# Designing a minibinder for a FecR domain protein

The surface this binder covers is a mixture of greasy helical patches, strands and charged loops, with both ends of the target chain close by. The target is a FecR protein domain-containing protein from Betaproteobacteria, and the binder is a 63-residue minibinder with three helices. All structures and binding effects here are computed from modelled interfaces, and none is measured.

Target sequence: MSRRRWLGYVAAATAAPAGMSGWLSQALAAGSLGGVEGVAKLEGNATVNGAPAKVGTPVKPGDRVVTGKASQAVVVVGSDAFLLRGETAIETSGAGGLVTAITVANGKLLAVFGKKELSIKTGPAAIGIRGTGAYLEVEPQRVYFCLCYGEAVIDGRNMPAKVVKTEHHESPLYLLDDGTALRAEPGPFLNHSDAELVMLEALVGREPPFVKNGVYPSKRY

Starting binder: QRKMTYIEYLLEVEEAFEEAKKNGESNVKKAVKELYKEYYGDDFDEEDFEEEYKFMKFMFGDQ

Here is the predicted structure of the unmutated complex.
Amino acid sequence: MSRRRWLGYVAAATAAPAGMSGWLSQALAAGSLGGVEGVAKLEGNATVNGAPAKVGTPVKPGDRVVTGKASQAVVVVGSDAFLLRGETAIETSGAGGLVTAITVANGKLLAVFGKKELSIKTGPAAIGIRGTGAYLEVEPQRVYFCLCYGEAVIDGRNMPAKVVKTEHHESPLYLLDDGTALRAEPGPFLNHSDAELVMLEALVGREPPFVKNGVYPSKRY
Amino acid sequence: QRKMTYIEYLLEVEEAFEEAKKNGESNVKKAVKELYKEYYGDDFDEEDFEEEYKFMKFMFGDQ
């Protein structure tokens, strides 16, 4: 008897209940938005406002989160979820548990945001978004930016505002600061995956738009 | 029957980790690799699997 195939089919058909399944199945079955807050996952070292963090450490708007070498962290703040790679520093801002801006000082960040106006700030670029998934690699004069889905407006010195609209990773960009102007150039899809986006969205009770369509070929790029 | 959706695939991966925790098994990587091969079929790539497995272990493994 094919236990793996039958178990997979049954689980998908019944949306497994709490107590017999892990956090993903519980989040999808319950539509849970409030089960996880703050540092949800941690490998290696991280700090929140300079103090050592662990799973369960609270994170609120106004807090600064930093990951060390060979580290990664998943952080949930309200309706937003963040995956910080190693050597990544972010600062959130907003009020009352609602993040309205995030500064990425350096490093590599995958983020999913609830439906609201939000600004992503880096040294060379400011990016206005509303209800998106985005991946960034931030250096002082170079930002890799992939709008995974949604709509964004990119602003930088001496650059006309650039509107980006995607459904599934169609327009990754390098944002390059030459000291006088910011320029946007096509870049490759790199260093993030649909699995990561699905899991971040599930932590906040959502699905990426490309999953809702049901027929997107999901594949690591 | 229809092909498994990406969400259904991820739920099977989670279940493999939950079974390994319950049974104390160290073979979860092999089970996840078989699920990955089943889902991706001819698109299977060993290096892509290794990267995805590291993330799966981070998210579904013990903390």

At the start, binder helix 1 runs from the target's D194, A195 and V198 to its L24, S25 and L28. Helix 3 and the residues at its end reach target W23, K41, V74 and M199. Each mutant is compared with the parent sequence, meaning the best design so far.

## The binder's N-terminus and the target's C-terminal tail

Does the Q1I mutant gain or lose affinity for the target? Neither: predicted affinity is conserved, and the parent sequence stays. Binder position 1 is the tip of a loop, where neither glutamine nor isoleucine keeps hold of the target. The added hydrophobic surface has no lasting partner.

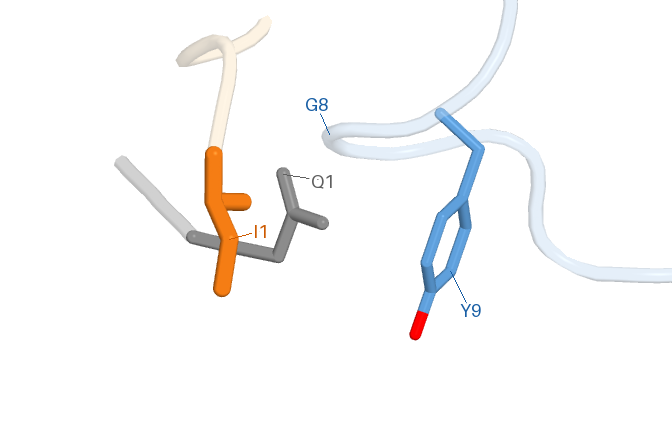
Q1I near target G8 and Y9, with the old side chain gray, the new one orange and target residues blue, as in all the close-ups. Dashes in these pictures mark polar contacts in a single prediction; the description keeps to bonds found in a majority of the models.

Does the E51K mutant bind more tightly than the parent sequence? Yes, it is predicted to, and the edit is carried forward. In binder helix 3, E51 forms a salt bridge with target R220. Lysine gives that up and lies against target Y221. R220 now hydrogen-bonds to binder Y36 and the backbone of D43, and rests against Y40.

Reversing the charge plausibly frees the arginine to settle among these other partners, while lysine's long chain suits the tyrosine ring. A salt bridge is not always the best use of a charged target residue.

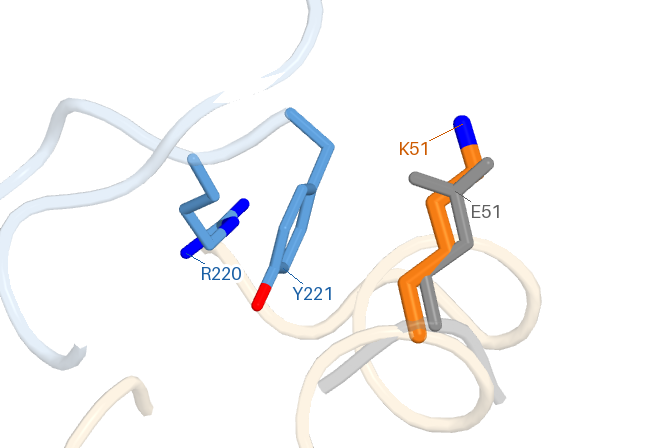
E51K with target R220 and Y221.

## Helix 1 and the loop before it

Does E8D favour binding or disfavour it? Neither, the prediction suggests, so the edit is dropped. E8, in binder helix 1, only grazes target R4 and L7. Aspartate keeps the charge but is a carbon shorter, and it loses even that slight touch.

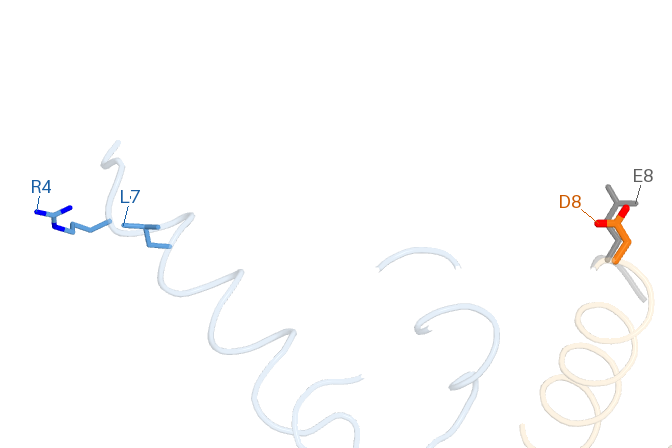
E8D with target R4 and L7.

What does Y6I do to complex formation? The complex is predicted to be favoured, and I6 joins K51 in the parent sequence. In binder helix 1, Y6 lies against target D194, A195 and V198 and hydrogen-bonds to the A195 backbone. Isoleucine keeps only the contacts with D194 and V198, and binder D48 loses a salt bridge to target R220.

In exchange, binder L10 reaches target A195 and M199, and binder F55 reaches target L83. A smaller aliphatic side chain may let the hydrophobic faces sit closer together, outweighing the lost polar bonds.

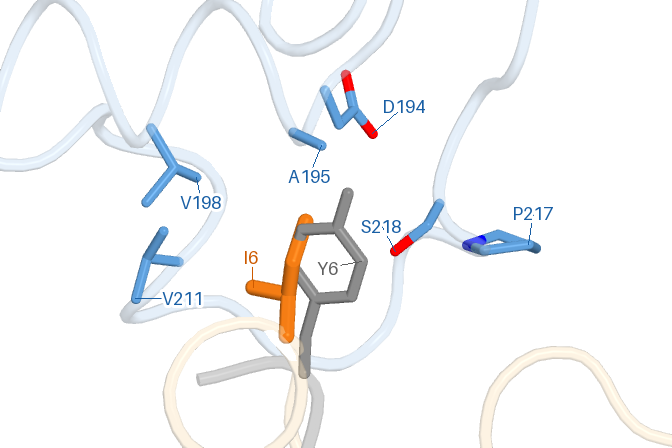
Y6I with target D194, A195, V198 and V211.

Is affinity gained or lost with E18A? Predicted affinity holds level, and the parent sequence is kept. E18, in binder helix 1, touches and hydrogen-bonds to target S21, which alanine cannot reach. Elsewhere, binder E14 gains a hydrogen bond to target S25, and binder Q63 slips off target K41. The S21 bond appears dispensable, perhaps because water can replace it.

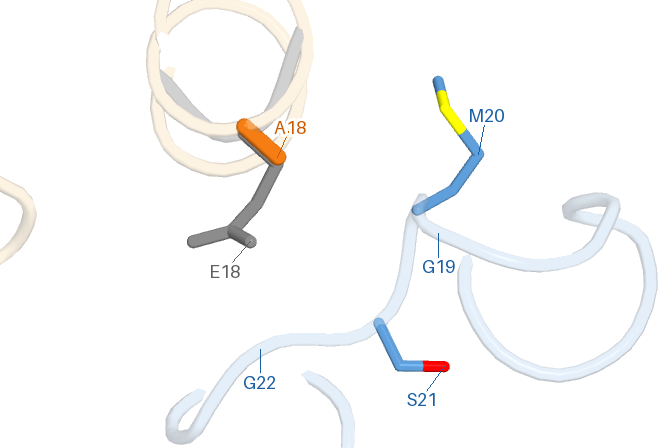
E18A with target S21 and G22.

Is the K3N mutant a tighter binder? No, predicted binding is essentially unchanged, and K3 stays. Neither residue engages the target from the binder's opening loop, so removing this positive charge seems to matter little. Binder Q63 loses touch with target K41 here too.

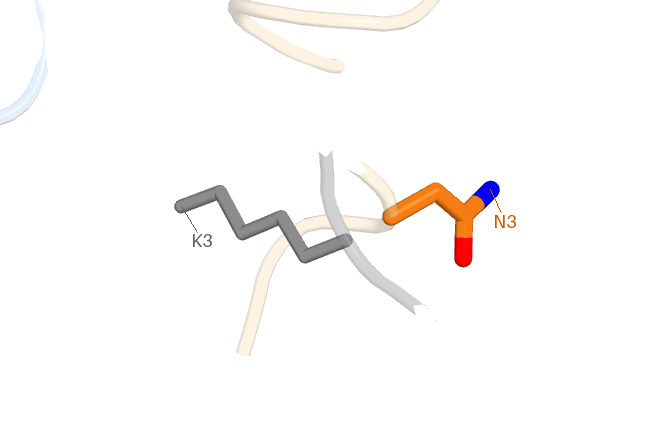
K3N, with no target residue close enough to be drawn.

Does I6L help binding or hinder it? It is predicted to do neither, so I6 remains. Leucine meets the same target residues, D194 and V198. Binder I7 gains contact with V198 and E14 bonds to target S25, while L10 leaves target M199 and Q63 leaves target K41. The result suggests that a medium-sized aliphatic residue suits position 6, whichever way it branches.

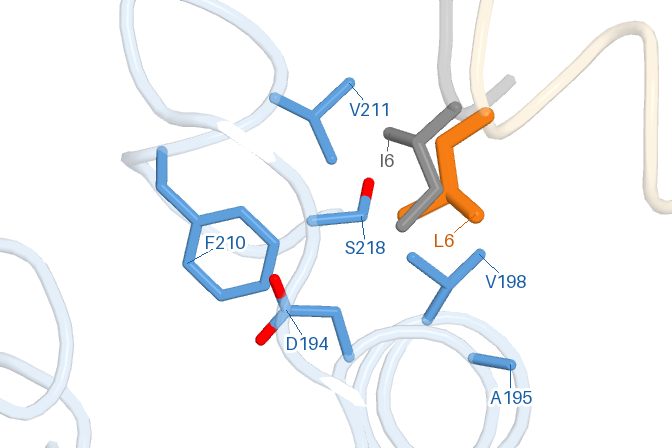
I6L with target D194, A195 and V198.

## Helix 2 and the rim of the interface

How does E38K affect complex formation? It is predicted to have no real effect, and the edit is set aside. E38, in binder helix 2, merely brushes target R3, and lysine makes no lasting contact. Reversing a charge near an arginine might seem costly, but this pair is probably too loosely associated to matter.

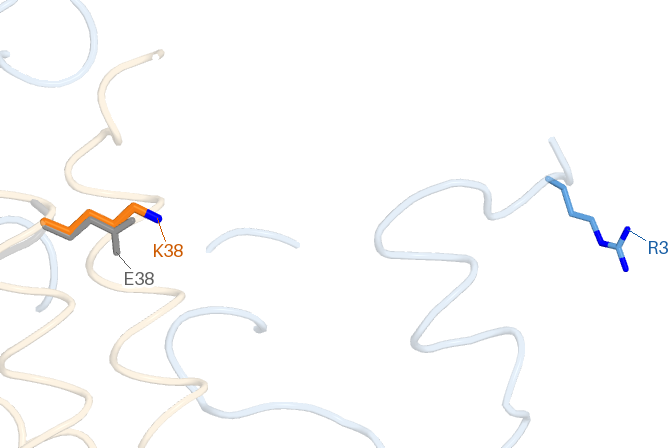
E38K with target R3.

Does the E18L mutant gain affinity or lose it? Its computed affinity matches that of the parent sequence, which is retained. Leucine trades the hydrogen bond to target S21 for contact with target G22, a residue with no side chain to nestle against. As with alanine, binder E14 bonds to target S25 and binder Q63 leaves target K41.

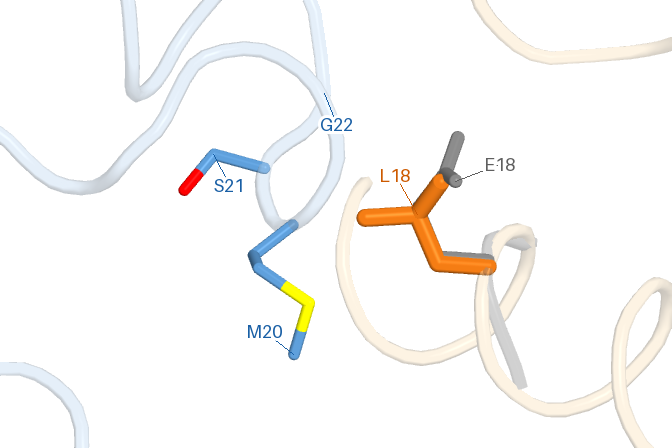
E18L with target M20, S21 and G22.

Does F44Y tighten binding? No, the prediction is about the same, and F44 stays. From the loop between binder helices 2 and 3, either ring only skims target R220. Tyrosine's extra hydroxyl finds no hydrogen-bond partner on the target.

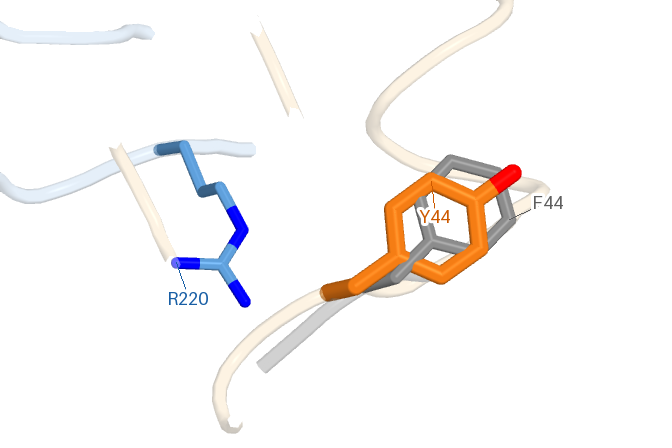
F44Y with target R220.

Is R2S favourable or unfavourable for binding? Neither, by prediction, and it is not kept. Arginine and serine differ greatly in size and charge, but neither makes a persistent target contact from the binder's opening loop.

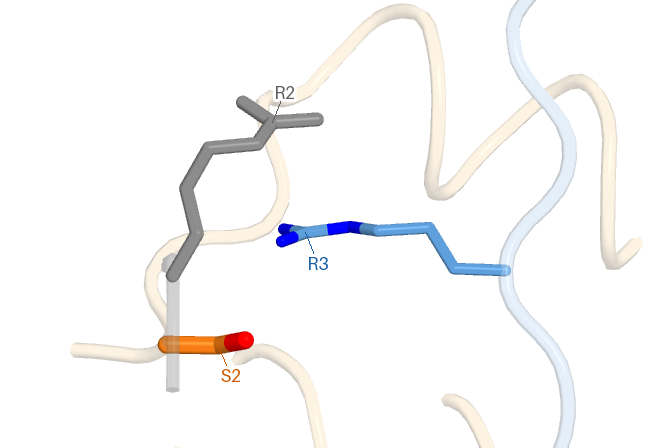
R2S near target R3, with the old binder laid onto the new pose.

What happens to complex formation with E38W? It is predicted to be unaffected, leaving the parent sequence in place. Tryptophan loses the glutamate's faint touch on target R3 and finds nowhere on the target to rest its ring. Binder E14 picks up the hydrogen bond to target S25, with no evident benefit.

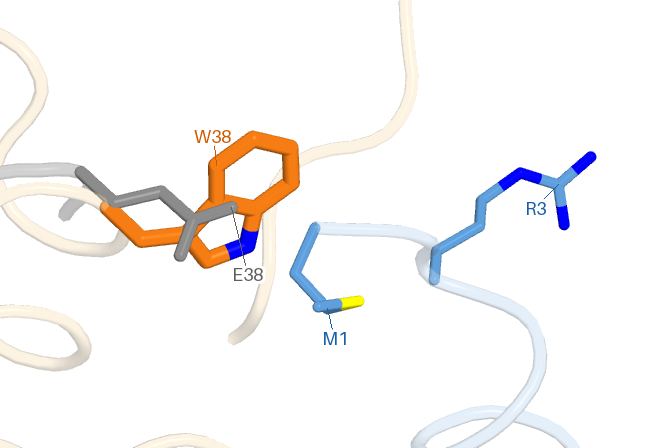
E38W with target M1 and R3.

## Helix 1 beside the target's N-terminal region

Does L11I raise affinity or lower it? Predicted affinity is conserved, and L11 is retained. This leucine in binder helix 1 lies across target L24, S25 and L28. Isoleucine, which branches nearer the backbone, touches only L28, while binder E14 bonds to S25. The contacts do not make clear why the narrower coverage is tolerated.

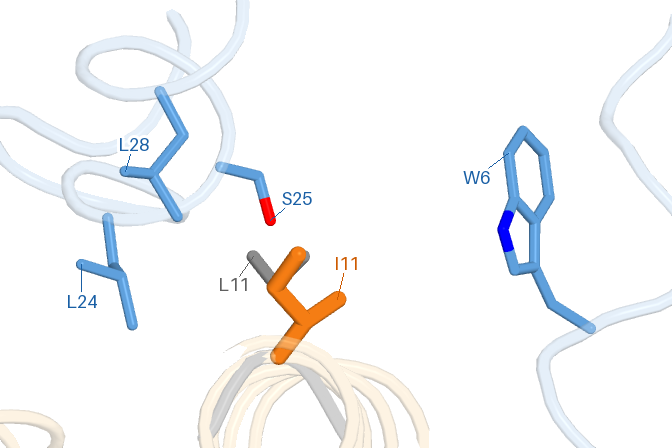
L11I with target L24, S25 and L28.

Does the E12K mutant hold the target more tightly? No, predicted binding barely moves, so E12 stays. This helix 1 glutamate touches target R3 and forms a salt bridge with target R5, and lysine loses both contacts. Exposed salt bridges compete with water and often contribute little, which may be the case here.

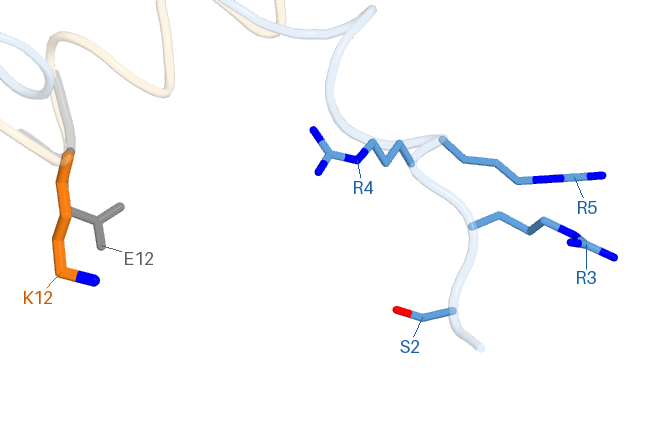
E12K with target R3 and R5.

## Polar residues around the edge

Does E38Q favour or disfavour binding? Apparently neither, as modelled, and the parent sequence stands. Glutamine keeps the glutamate's shape, removes its charge and loses the glancing contact with target R3. Acidic, basic, aromatic and neutral polar residues all fare alike at this helix 2 position.

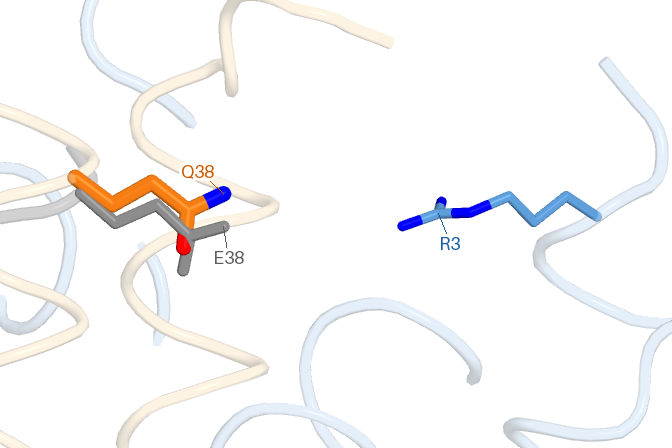
E38Q with target R3.

How does complex formation respond to Q63N? No real change is predicted, and Q63 is kept. The binder's C-terminal glutamine touches target K41 and V55 and hydrogen-bonds to the backbone of L42. The shorter asparagine only brushes L42. A chain end is often mobile, which could explain why these contacts count for little.

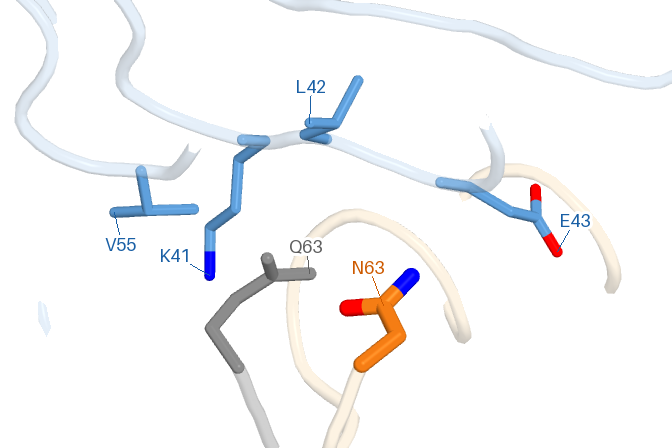
Q63N with target K41, L42 and V55.

Does the E18T mutant gain or lose affinity? It is expected to do neither, and the edit is dropped. Threonine has a hydroxyl but is shorter than glutamate, and it keeps no contact with target S21 or its neighbours. Like alanine and leucine, it suggests that this helix 1 position can do without its hydrogen bond.

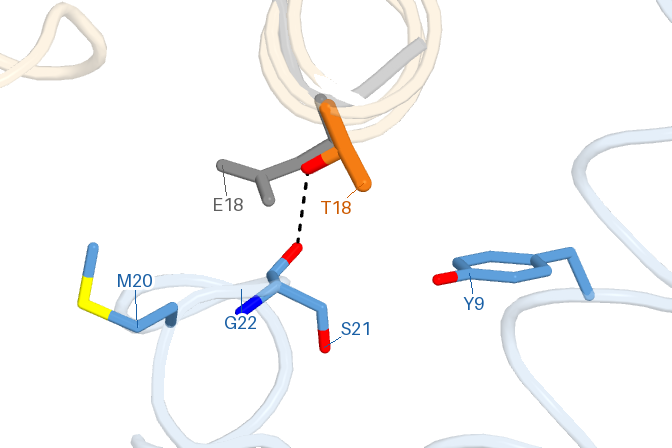
E18T with target S21 and G22.

Does D43N make binding tighter? No, predicted binding is essentially the same, so D43 stays. This binder loop residue hydrogen-bonds to target R220 through its own backbone, and asparagine preserves the bond. That probably explains why the side chain's charge is expendable.

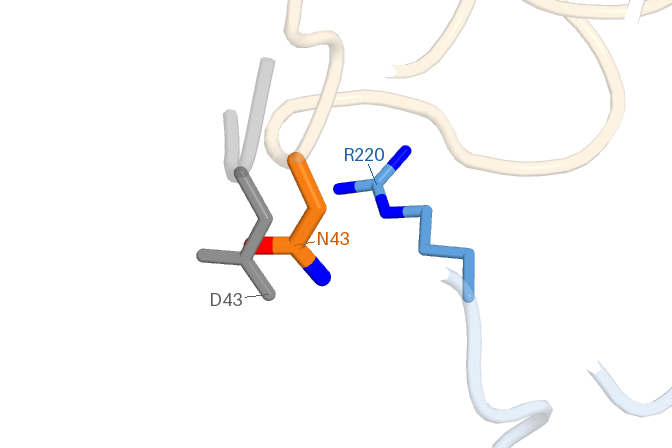
D43N with target R220.

## What this target wants from a binder

The best design carries Y6I/E51K. It is predicted to bind far better than the starting binder, and its modelled interface is a confident one.

Final binder: QRKMTIIEYLLEVEEAFEEAKKNGESNVKKAVKELYKEYYGDDFDEEDFEKEYKFMKFMFGDQ

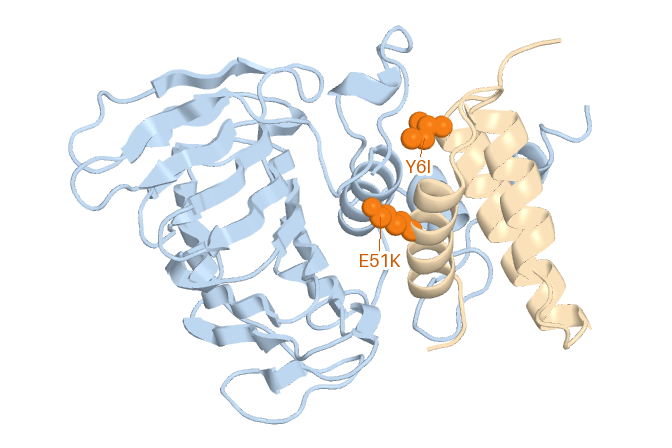
The whole final complex, with the target pale blue, the binder pale orange and the side chains that differ from the start as orange spheres.

The predictions favour a hydrophobic face on binder helix 1, with isoleucine or leucine at position 6 against target D194 and V198. Binder I7 meets target V211, and L10 covers A195, V198 and M199. Leucine or isoleucine at position 11 reaches target L28. Beside them, binder E14 hydrogen-bonds to the backbone of target W23, L24 and S25.

Large hydrophobic side chains carry the other central patch. Binder F55, M56, M59 and F60 gather around target M199, with M59 and F60 also meeting W23, while F58 spans target K41 to E43 and Q72 to V74. These binder residues, like I7, L10 and E14, are never edited, so their importance is inferred from contacts alone.

At the target's tail, the predictions favour lysine at binder position 51 against Y221, leaving R220 to binder Y36, Y40 and the backbone of position 43. They argue for avoiding glutamate at 51 and tyrosine at 6, even though each makes an attractive polar bond. The edits tried at binder positions 1, 2, 3, 8, 12, 18, 38, 43, 44 and 63 make little predicted difference, so there is little reason to expect a gain from changing charge or adding bulk along that rim.